The starting design is a nanobody that sits against a helix of the oxalurate catabolism protein HpxZ, with its CDR2 loop reaching over to a neighbouring strand.

Target: MEINLPEVLAEVIAVFEQYEKALISNDVAVLDQLFWQSPHTIRYGATENLYGYDAIVKFRASRSAIGLDRILKNTVITTYGRDFATANTEFVRANKTGRQSQTWMRTSDGWRVVAAHVSSI

Starting nanobody: EVQLQESGGGLVQAGGSLRLSCAASGSTISNVGIGWYRQAPGKQREVVAVIASNGQTAYVDSVKGRFTISRDNAKNTVYLQMNSLKPEDTAVYYCNVLDSGGRKEKEWGKGTLVTVSS

Here is the predicted structure of the unmutated complex.
């Protein structure tokens, strides 16, 4: 299994950076588009557990844009073969450290997050 | 809108070195990944090296250990240091912002020609 093929890694880097830009600006349309539209998609946030795409979309529509800025640290993106990737990062937000793990899969429509977990220390 | 310009190409003997520059203007590239690509005559453009906004890199096997991609965000510039050059490295080299695939609306610059003579 090839790990970090440059052309595959390039694609995941691009979607990860698109995600971060959208998160900081609370661009809900872009954030929703980057998640896999499926009842199997799961996002665990700092205080919420979201089972399925519909729950994720509903949560984002009601979330305040205030306090979303963060600085990423120690980001590691890893691709496994051509259709699977993980993105793991630490971040600092409001002087607190957190972490985010994302599982990305290539679909016929592009790369999509199928699982995500955000936690604070 | 970011505009990218390649420079630093030239004629070099096999075993020699060159450093390519990808200078950005119009906006900062500090938050986006950049790739170096090359196209030899009659061949498709291929990725050579990539660098994420956080500095993570990857290289095609044919250049690994010989080429180094780096970024200087203060100068809004990405570099490709090419050492131990081989005739098969002869190509026009391009830089561009990384995308998730397709490159449908991507605009390519003129590139910078690297010729490695035996």
């Amino acid at each position: 299994m090839e790990i970090n093929l440059p052309e595959v890694l390039a694609e995941v880097i691009a979607v990860f950076e698109q995600y971060e830009k959208a998160l900081i600006s609370n661009d809900v349309a872009v954030l929703d588009q980057l998640f896999w539209q499926s009842p199997h998609t799961i996002r665990y946030g700092a205080t919420e557990n979201l089972y399925g795409y519909d729950a994720i979309v509903k949560f984002r529509a009601s979330r305040s844009a205030i306090g979303l800025d963060r600085i990423l640290k120690n980001t590691v993106i890893t691709t496994y073969g051509r259709d699977f990737a993980t993105a793991n990062t630490e971040f600092v937000r409001a002087n607190k450290t957190g972490r985010q793990s994302q599982t990305w899969m290539r679909t016929s429509d592009g790369w999509r997050v199928v699982a995500a977990h955000v936690s604070s220390i | 809108e970011v505009q990218l310009q390649e420079s630093g190409g030239g004629l070099v003997q096999a075993g020699g070195s060159l450093r390519l520059s990808c200078a950005a203007s119009g906006s900062t590239i500090s938050n986006v990944g950049i790739g170096w690509y090359r196209q030899a005559p009659g061949k498709q453009r291929e990725v050579v090296a990539v660098i994420a906004s956080n500095g993570q890199t990857a290289y095609v096997d044919s250049v690994k250990g010989r080429f180094t991609i780096s970024r200087d965000n203060a100068k809004n510039t990405v570099y490709l240091q090419m050492n131990s050059l081989k005739p098969e490295d002869t190509a026009v080299y391009y830089c561009n912002v990384l995308d998730s695939g397709g490159r449908k609306e991507k605009e390519w610059g003129k590139g910078t020609l690297v010729t490695v003579s035996s």

Residues are numbered sequentially along each chain, not by an antibody scheme. All structures and binding outcomes here are computed, and none has been measured.

At one end of the helix, nanobody V47 rests on target P6 and E7, while nanobody A58 and V60 also meet that proline. In the middle, nanobody L98 covers target A10 and I13, the latter shared with nanobody A52. Further along, nanobody G33 and S53 hydrogen-bond to target E17. Nanobody N54 and Q56 hydrogen-bond to the target backbone at T75 and I77, respectively.

Each step mutates the nanobody and is compared with the parent sequence, the best design so far. Mutations carry forward only when the step improves on it.

Step 1. What does N31→T/D99→S/S100→P do? N31 grazes target E17, D99 lies loosely against target A10, E11 and A14, and S100 brushes target E11, A14, V15 and W111.

Prediction: The modelled interaction gets stronger, and this becomes the parent sequence. T31 and S99 keep the same light contacts, while P100 settles on target V15. Proline offers a nonpolar ring and stiffens the loop, making it a plausible contributor, though the three mutations arrive together.

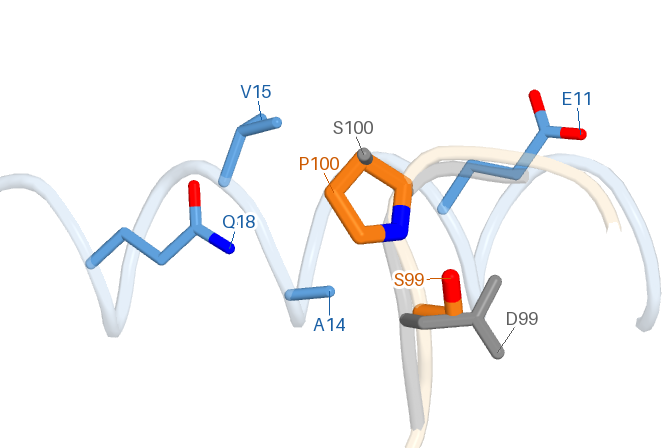
S100→P and D99→S near target E11, A14, V15 and Q18, with old side chains in gray, new ones in orange and target residues in blue. Throughout, dashed lines are the polar contacts of just the one model drawn; the text counts only contacts that most of the models share.

Step 2. How does S53→Q/Y59→K/G101→A fare? S53 bonds to target E17 through both backbone and side chain, Y59 skims target P6, and G101 has no lasting contact.

Prediction: The variant is less likely to bind, by the model. Q53 keeps the backbone bond, but its side chain merely rests against the glutamate. K59 and A101 only graze target P6 and E11, respectively. The lost hydrogen bond may matter, but so may the other changes.

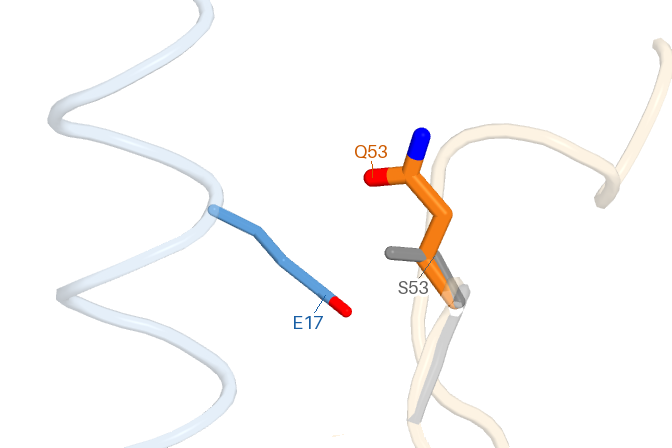
S53→Q beside target E17.

Step 3. What follows from S99→G/G101→V? S99 lightly touches target A10, E11 and A14, whereas G101 makes no regular contact.

Prediction: The modelled interaction gets weaker. G99 keeps the light contacts and V101 leans on target E11, but nanobody V60 loses its hold on target P6. A carboxylate is a poor partner for valine, and moving a glycine within CDR3 may alter the loop's shape.

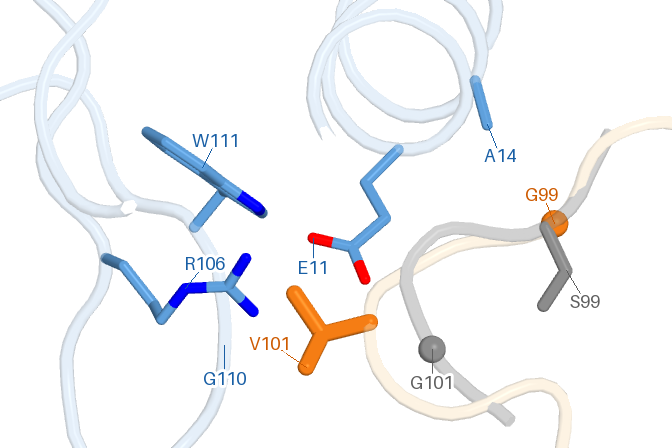
S99→G and G101→V with target E11, A14 and W111.

Step 4. What about Y59→W/L98→M/S99→H? L98 covers target A10 and I13, while Y59 only brushes target P6 and S99 the middle of the helix.

Prediction: Binding becomes far less likely, by the model, which cannot place the nanobody reliably. With no trustworthy contacts to read, one can only suspect that flexible methionine and a bulkier neighbour disturb the fit at the helix.

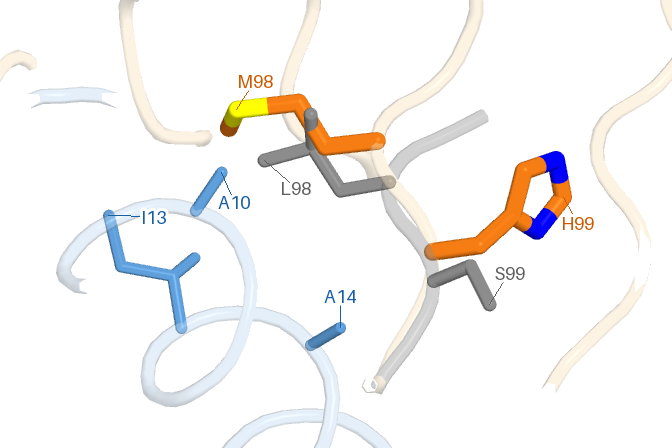
L98→M and S99→H with target A10, I13 and A14.

Step 5. Where does T31→G/S99→D/P100→S lead? T31 grazes target E17, S99 sits lightly on the helix, and P100 lies against target V15.

Prediction: It leads to a weaker modelled interaction. G31 and D99 touch the same residues as their predecessors, but S100 returns to glancing contacts. Since two of these mutations undo step 1, the result fits the idea that proline's contact with the valine is useful.

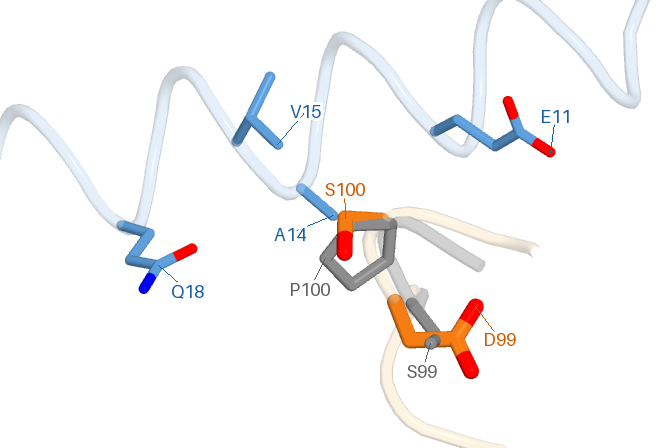
P100→S and S99→D near target E11, A14, V15 and Q18.

Step 6. What happens with G33→Y/P100→L? The backbone of G33 bonds to target E17, and P100 rests on target V15.

Prediction: The modelled interaction is much weaker, and no dependable binding position emerges. Glycine has no side chain, so it can come very close to the helix, where a tyrosine ring may not fit. Losing proline's rigidity could add to the cost.

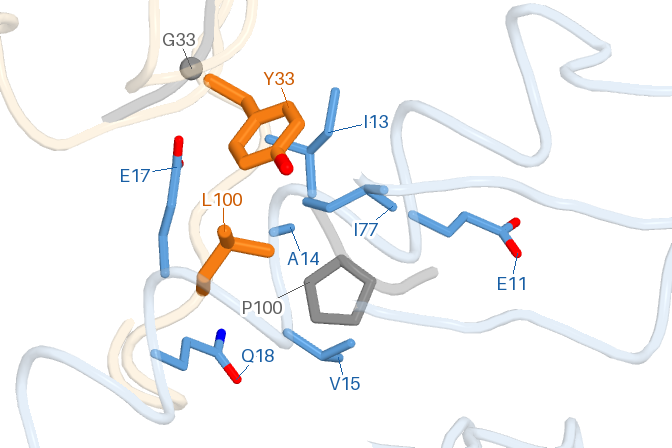
P100→L and G33→Y, overlaid on the parent's pose, with target I13, A14, V15 and E17.

Step 7. How does N54→S/A58→G turn out? N54 lies against target T75 and bonds to its backbone, while A58 sits on target P6.

Prediction: This variant is more likely to bind, by the model, and becomes the parent sequence. Yet S54 only grazes target T75, G58 only skims target P6 and L9, and nanobody V60 loosens from the proline. The contacts do not explain the gain. Perhaps smaller residues let CDR2 sit with less strain.

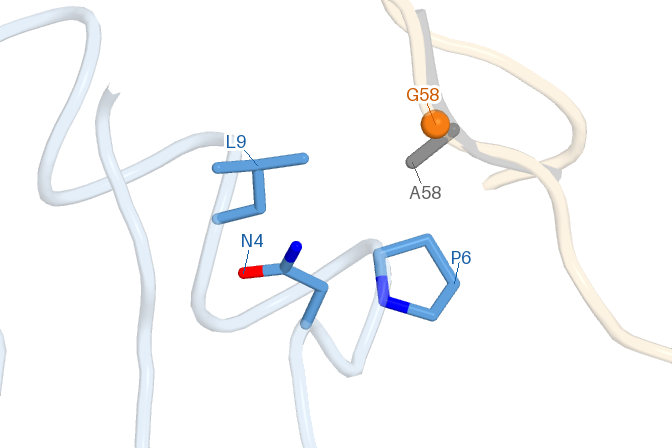
A58→G near target N4, P6 and L9.

Step 8. What is the effect of S53→G/S99→D? S53 makes backbone and side-chain bonds to target E17, and S99 brushes target A10, E11 and A14.

Prediction: The modelled interaction is about the same, so the parent sequence stays. G53 retains the backbone bond and D99 the light contacts. Unless the mutations offset each other, the hydroxyl at 53 is dispensable and position 99 accepts aspartate. That casts doubt on the lost bond as the explanation for step 2.

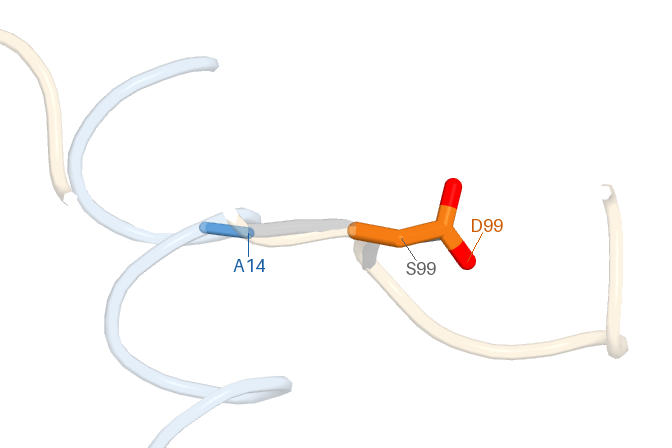
S99→D beside target A14.

Step 9. What comes of S54→D/L98→G? S54 just reaches target T75, and L98 lies across target A10 and I13.

Prediction: The modelled interaction weakens sharply. D54 still grazes the threonine, but G98 has only a faint contact with target A14. Removing leucine probably uncovers the nonpolar centre of the site, although the new charge at 54 could also contribute.

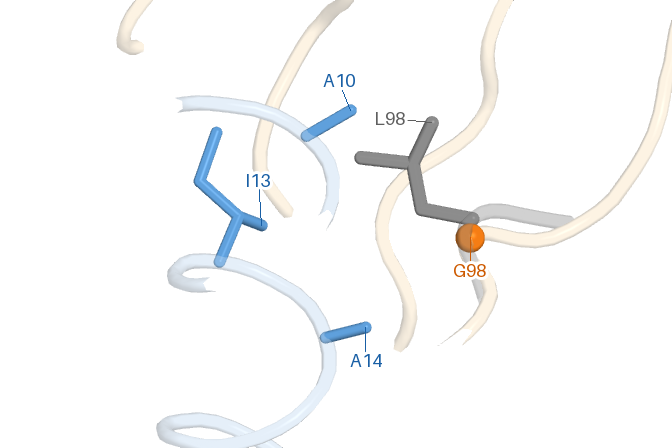
L98→G with target A10, I13 and A14.

Step 10. How does the nanobody respond to G33→Y/T57→L/G102→P? G33 bonds to target E17, T57 brushes target L9, and G102 has no regular partner.

Prediction: It is far less likely to bind, by the model, and its placement is uncertain. Tyrosine at 33 is the mutation shared with step 6, which again suggests crowding. Proline at 102 might also distort CDR3.

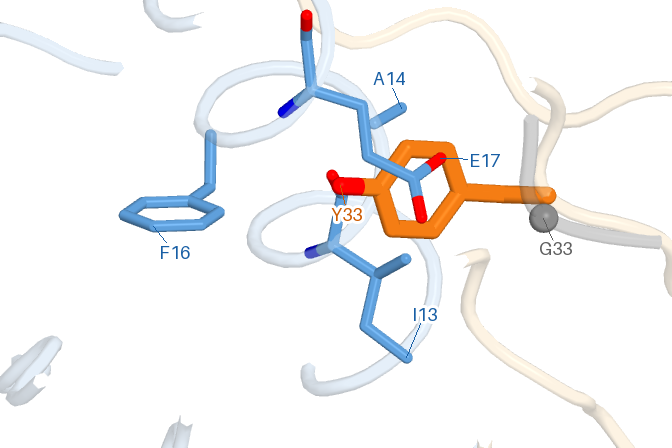
G33→Y, overlaid on the parent's pose, with target I13, A14, F16 and E17.

Step 11. What does G33→R/Y59→I/L98→M bring? G33 holds target E17 through its backbone, Y59 skims target P6, and L98 covers target A10 and I13.

Prediction: A much weaker modelled interaction results, without a reliable arrangement of the two proteins. Arginine could in principle pair with the glutamate, but it needs room to do so. Methionine at 98, also present in step 4, is another suspect.

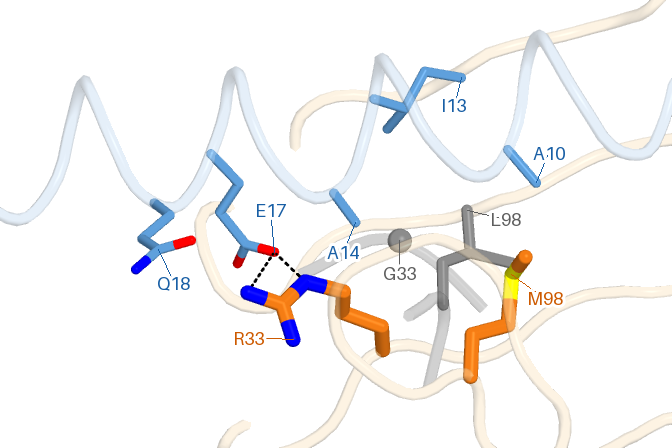
G33→R and L98→M with target A10, I13, A14 and E17.

Step 12. And G33→E/S54→T/G102→E? G33 bonds to target E17, S54 grazes target T75, and G102 makes no consistent contact.

Prediction: By the model, binding is much less likely, and the nanobody finds no convincing position. Glutamate at 33 would put both bulk and a like charge near target E17, so crowding and repulsion are both plausible.

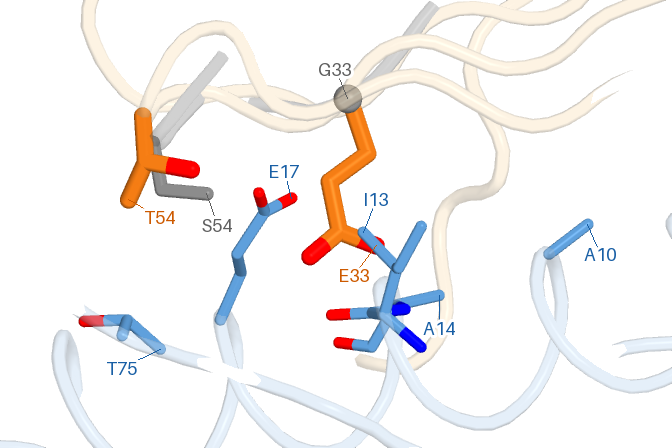
G33→E and S54→T, overlaid on the parent's pose, with target I13, E17 and T75.

Step 13. What happens under G58→N/G101→D? G58 skims target P6 and L9, and in the present parent G101 brushes target E11.

Prediction: The modelled interaction gets weaker, even though N58 bonds to the backbone of target N4 and rests on target L9. D101 stays near target E11, where like charges may repel. Alternatively, making room for asparagine may cost more than its contacts return.

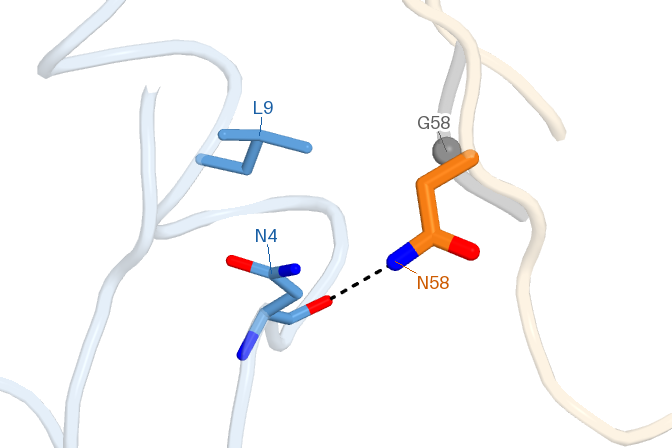
G58→N with target N4 and L9.

Step 14. How does V50→T/G58→V/S99→L compare? V50 lightly touches target P6, L9, A10 and I13, G58 the first two of these, and S99 target A10, E11 and A14.

Prediction: The variant is far less likely to bind, by the model. V58 presses on target P6 and L9, but T50 now grazes only target A10 and I13, and L99 only target A14. Added bulk may prop the nanobody away, while threonine brings a hydroxyl to a nonpolar patch.

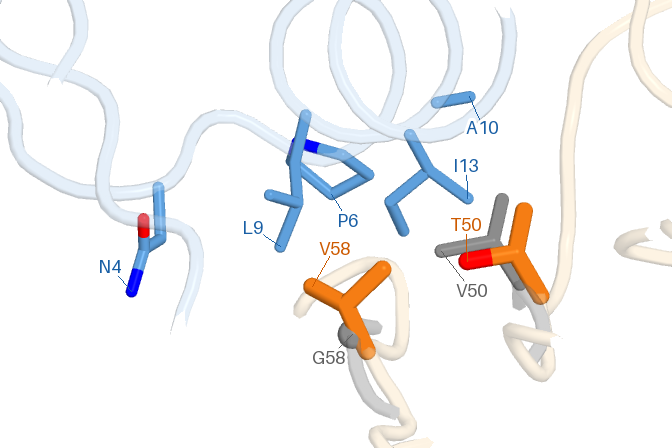
G58→V and V50→T with target P6, L9, A10 and I13.

Step 15. What results from G33→K/S53→N/G101→A? G33 and S53 both hydrogen-bond to target E17, and G101 grazes target E11.

Prediction: The modelled interaction becomes much weaker, with no credible docked position. Variants with positive, negative and aromatic side chains at 33 have now all behaved this way, which points to size more than charge.

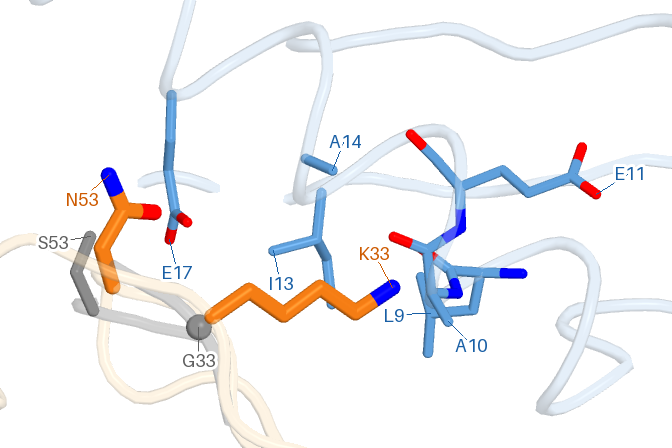
G33→K and S53→N, overlaid on the parent's pose, with target I13, A14 and E17.

Step 16. What does S53→F/Y59→L/L98→F change? S53 bonds to target E17, Y59 brushes target P6, and L98 sits on target A10 and I13.

Prediction: It makes binding less likely, by the model. F53 spreads over target F16, E17, L72 and T75, F98 keeps leucine's partners, and nanobody V50 and V60 close on target P6. However, both hydrogen bonds from position 53 vanish, and the extra nonpolar contact may not repay that loss.

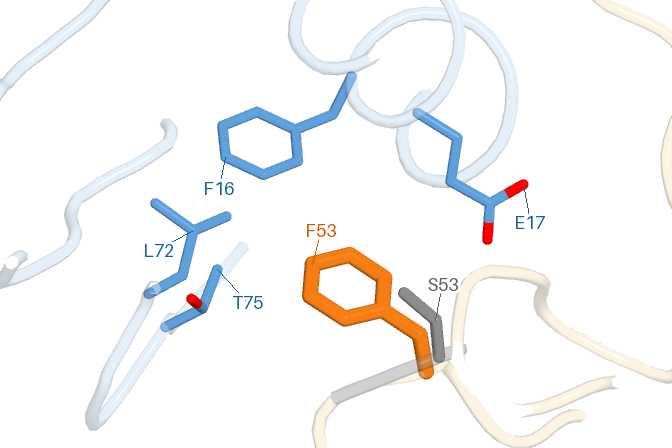
S53→F among target F16, E17, L72 and T75.

Step 17. How about G33→Y/A52→L? G33 bonds to target E17, and A52 rests on target I13.

Prediction: The modelled interaction is far weaker, and the complex cannot be assembled with confidence. Both mutations enlarge small residues lying against the helix, so a clash seems likely. Because tyrosine at 33 is present, little can be concluded about leucine at 52.

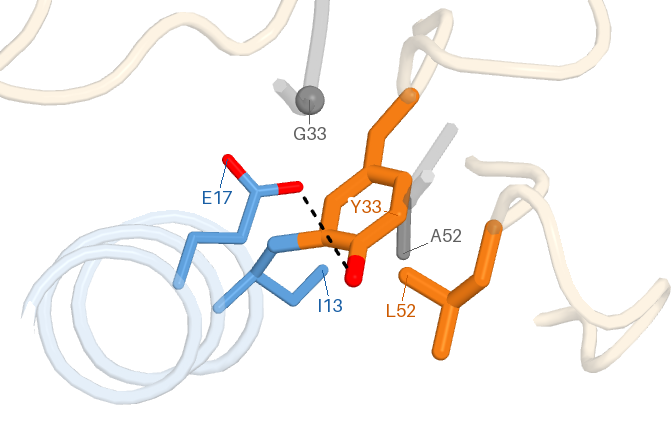
G33→Y and A52→L with target I13 and E17.

Step 18. Where does T57→L/L98→I/G102→K leave the design? T57 skims target L9, L98 covers target A10 and I13, and G102 lacks a regular contact.

Prediction: It is much less likely to bind, by the model. L57 still skims the same leucine, K102 finds no steady partner, and nanobody V60 regains target P6. I98 rests on target A10 and A14 but gives up I13. Isoleucine branches closer to the backbone than leucine, so shape may matter, though the other mutations could share responsibility.

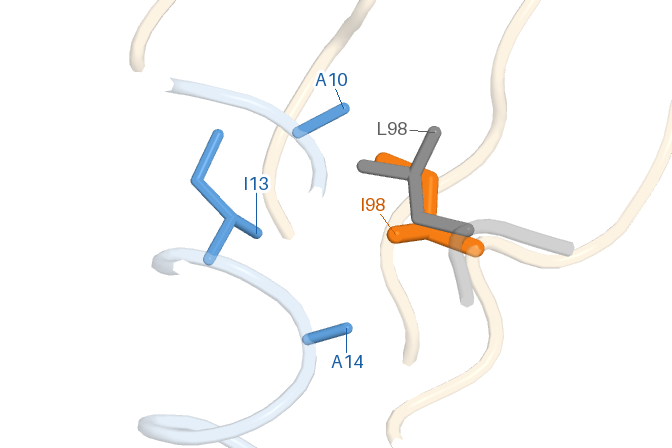
L98→I with target A10, I13 and A14.

Step 19. What is the outcome of V32→K/G58→N/G101→Y? V32 grazes target E17, G58 target P6 and L9, and G101 target E11.

Prediction: The modelled interaction weakens. K32 and Y101 remain peripheral, and N58 again bonds to the backbone of target N4 and leans on target L9. With no aspartate at 101 this time, the asparagine or the loss of glycine at 101 looks a better common explanation than step 13's charge repulsion.

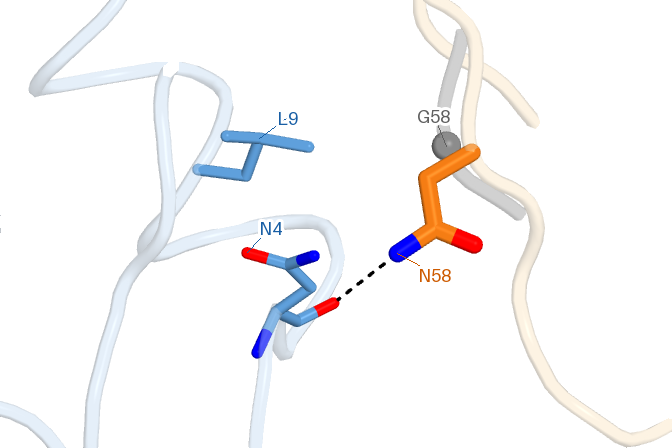
G58→N beside target N4 and L9.

The best design is the parent sequence from step 7, carrying N31→T/N54→S/A58→G/D99→S/S100→P. By the model it is far more likely to bind than the starting nanobody, and its interface is predicted with confidence.

Final nanobody: EVQLQESGGGLVQAGGSLRLSCAASGSTISTVGIGWYRQAPGKQREVVAVIASSGQTGYVDSVKGRFTISRDNAKNTVYLQMNSLKPEDTAVYYCNVLSPGGRKEKEWGKGTLVTVSS

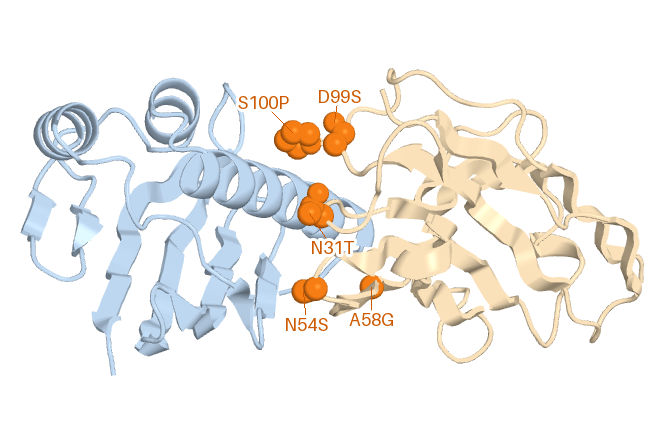
The whole final complex, with the target in pale blue, the nanobody in pale orange and side chains that differ from the start as orange spheres.

The predictions favor a close fit to the HpxZ helix, with nonpolar residues along its face and hydrogen bonds at the edge. On the nanobody, that means V47 on target P6 and E7, small A52 on target I13, L98 across target A10 and I13, and P100 on target A14 and V15. The backbones of nanobody G33 and S53 hold target E17, and nanobody Q56 bonds to the backbone of target I77. Position 53 appears to suit serine or glycine, position 99 serine or aspartate, and the pair S54 and G58 is preferred to the original residues.

The predictions most strongly discourage large side chains at nanobody position 33, whatever their charge. They also disfavor variants that replace L98, enlarge G58 with asparagine or valine, or give up G101. These mutations always came with others, so each lesson is an inference from a recurring pattern. For this target, extra contacts from a larger residue appear to be worth less than keeping the close fit.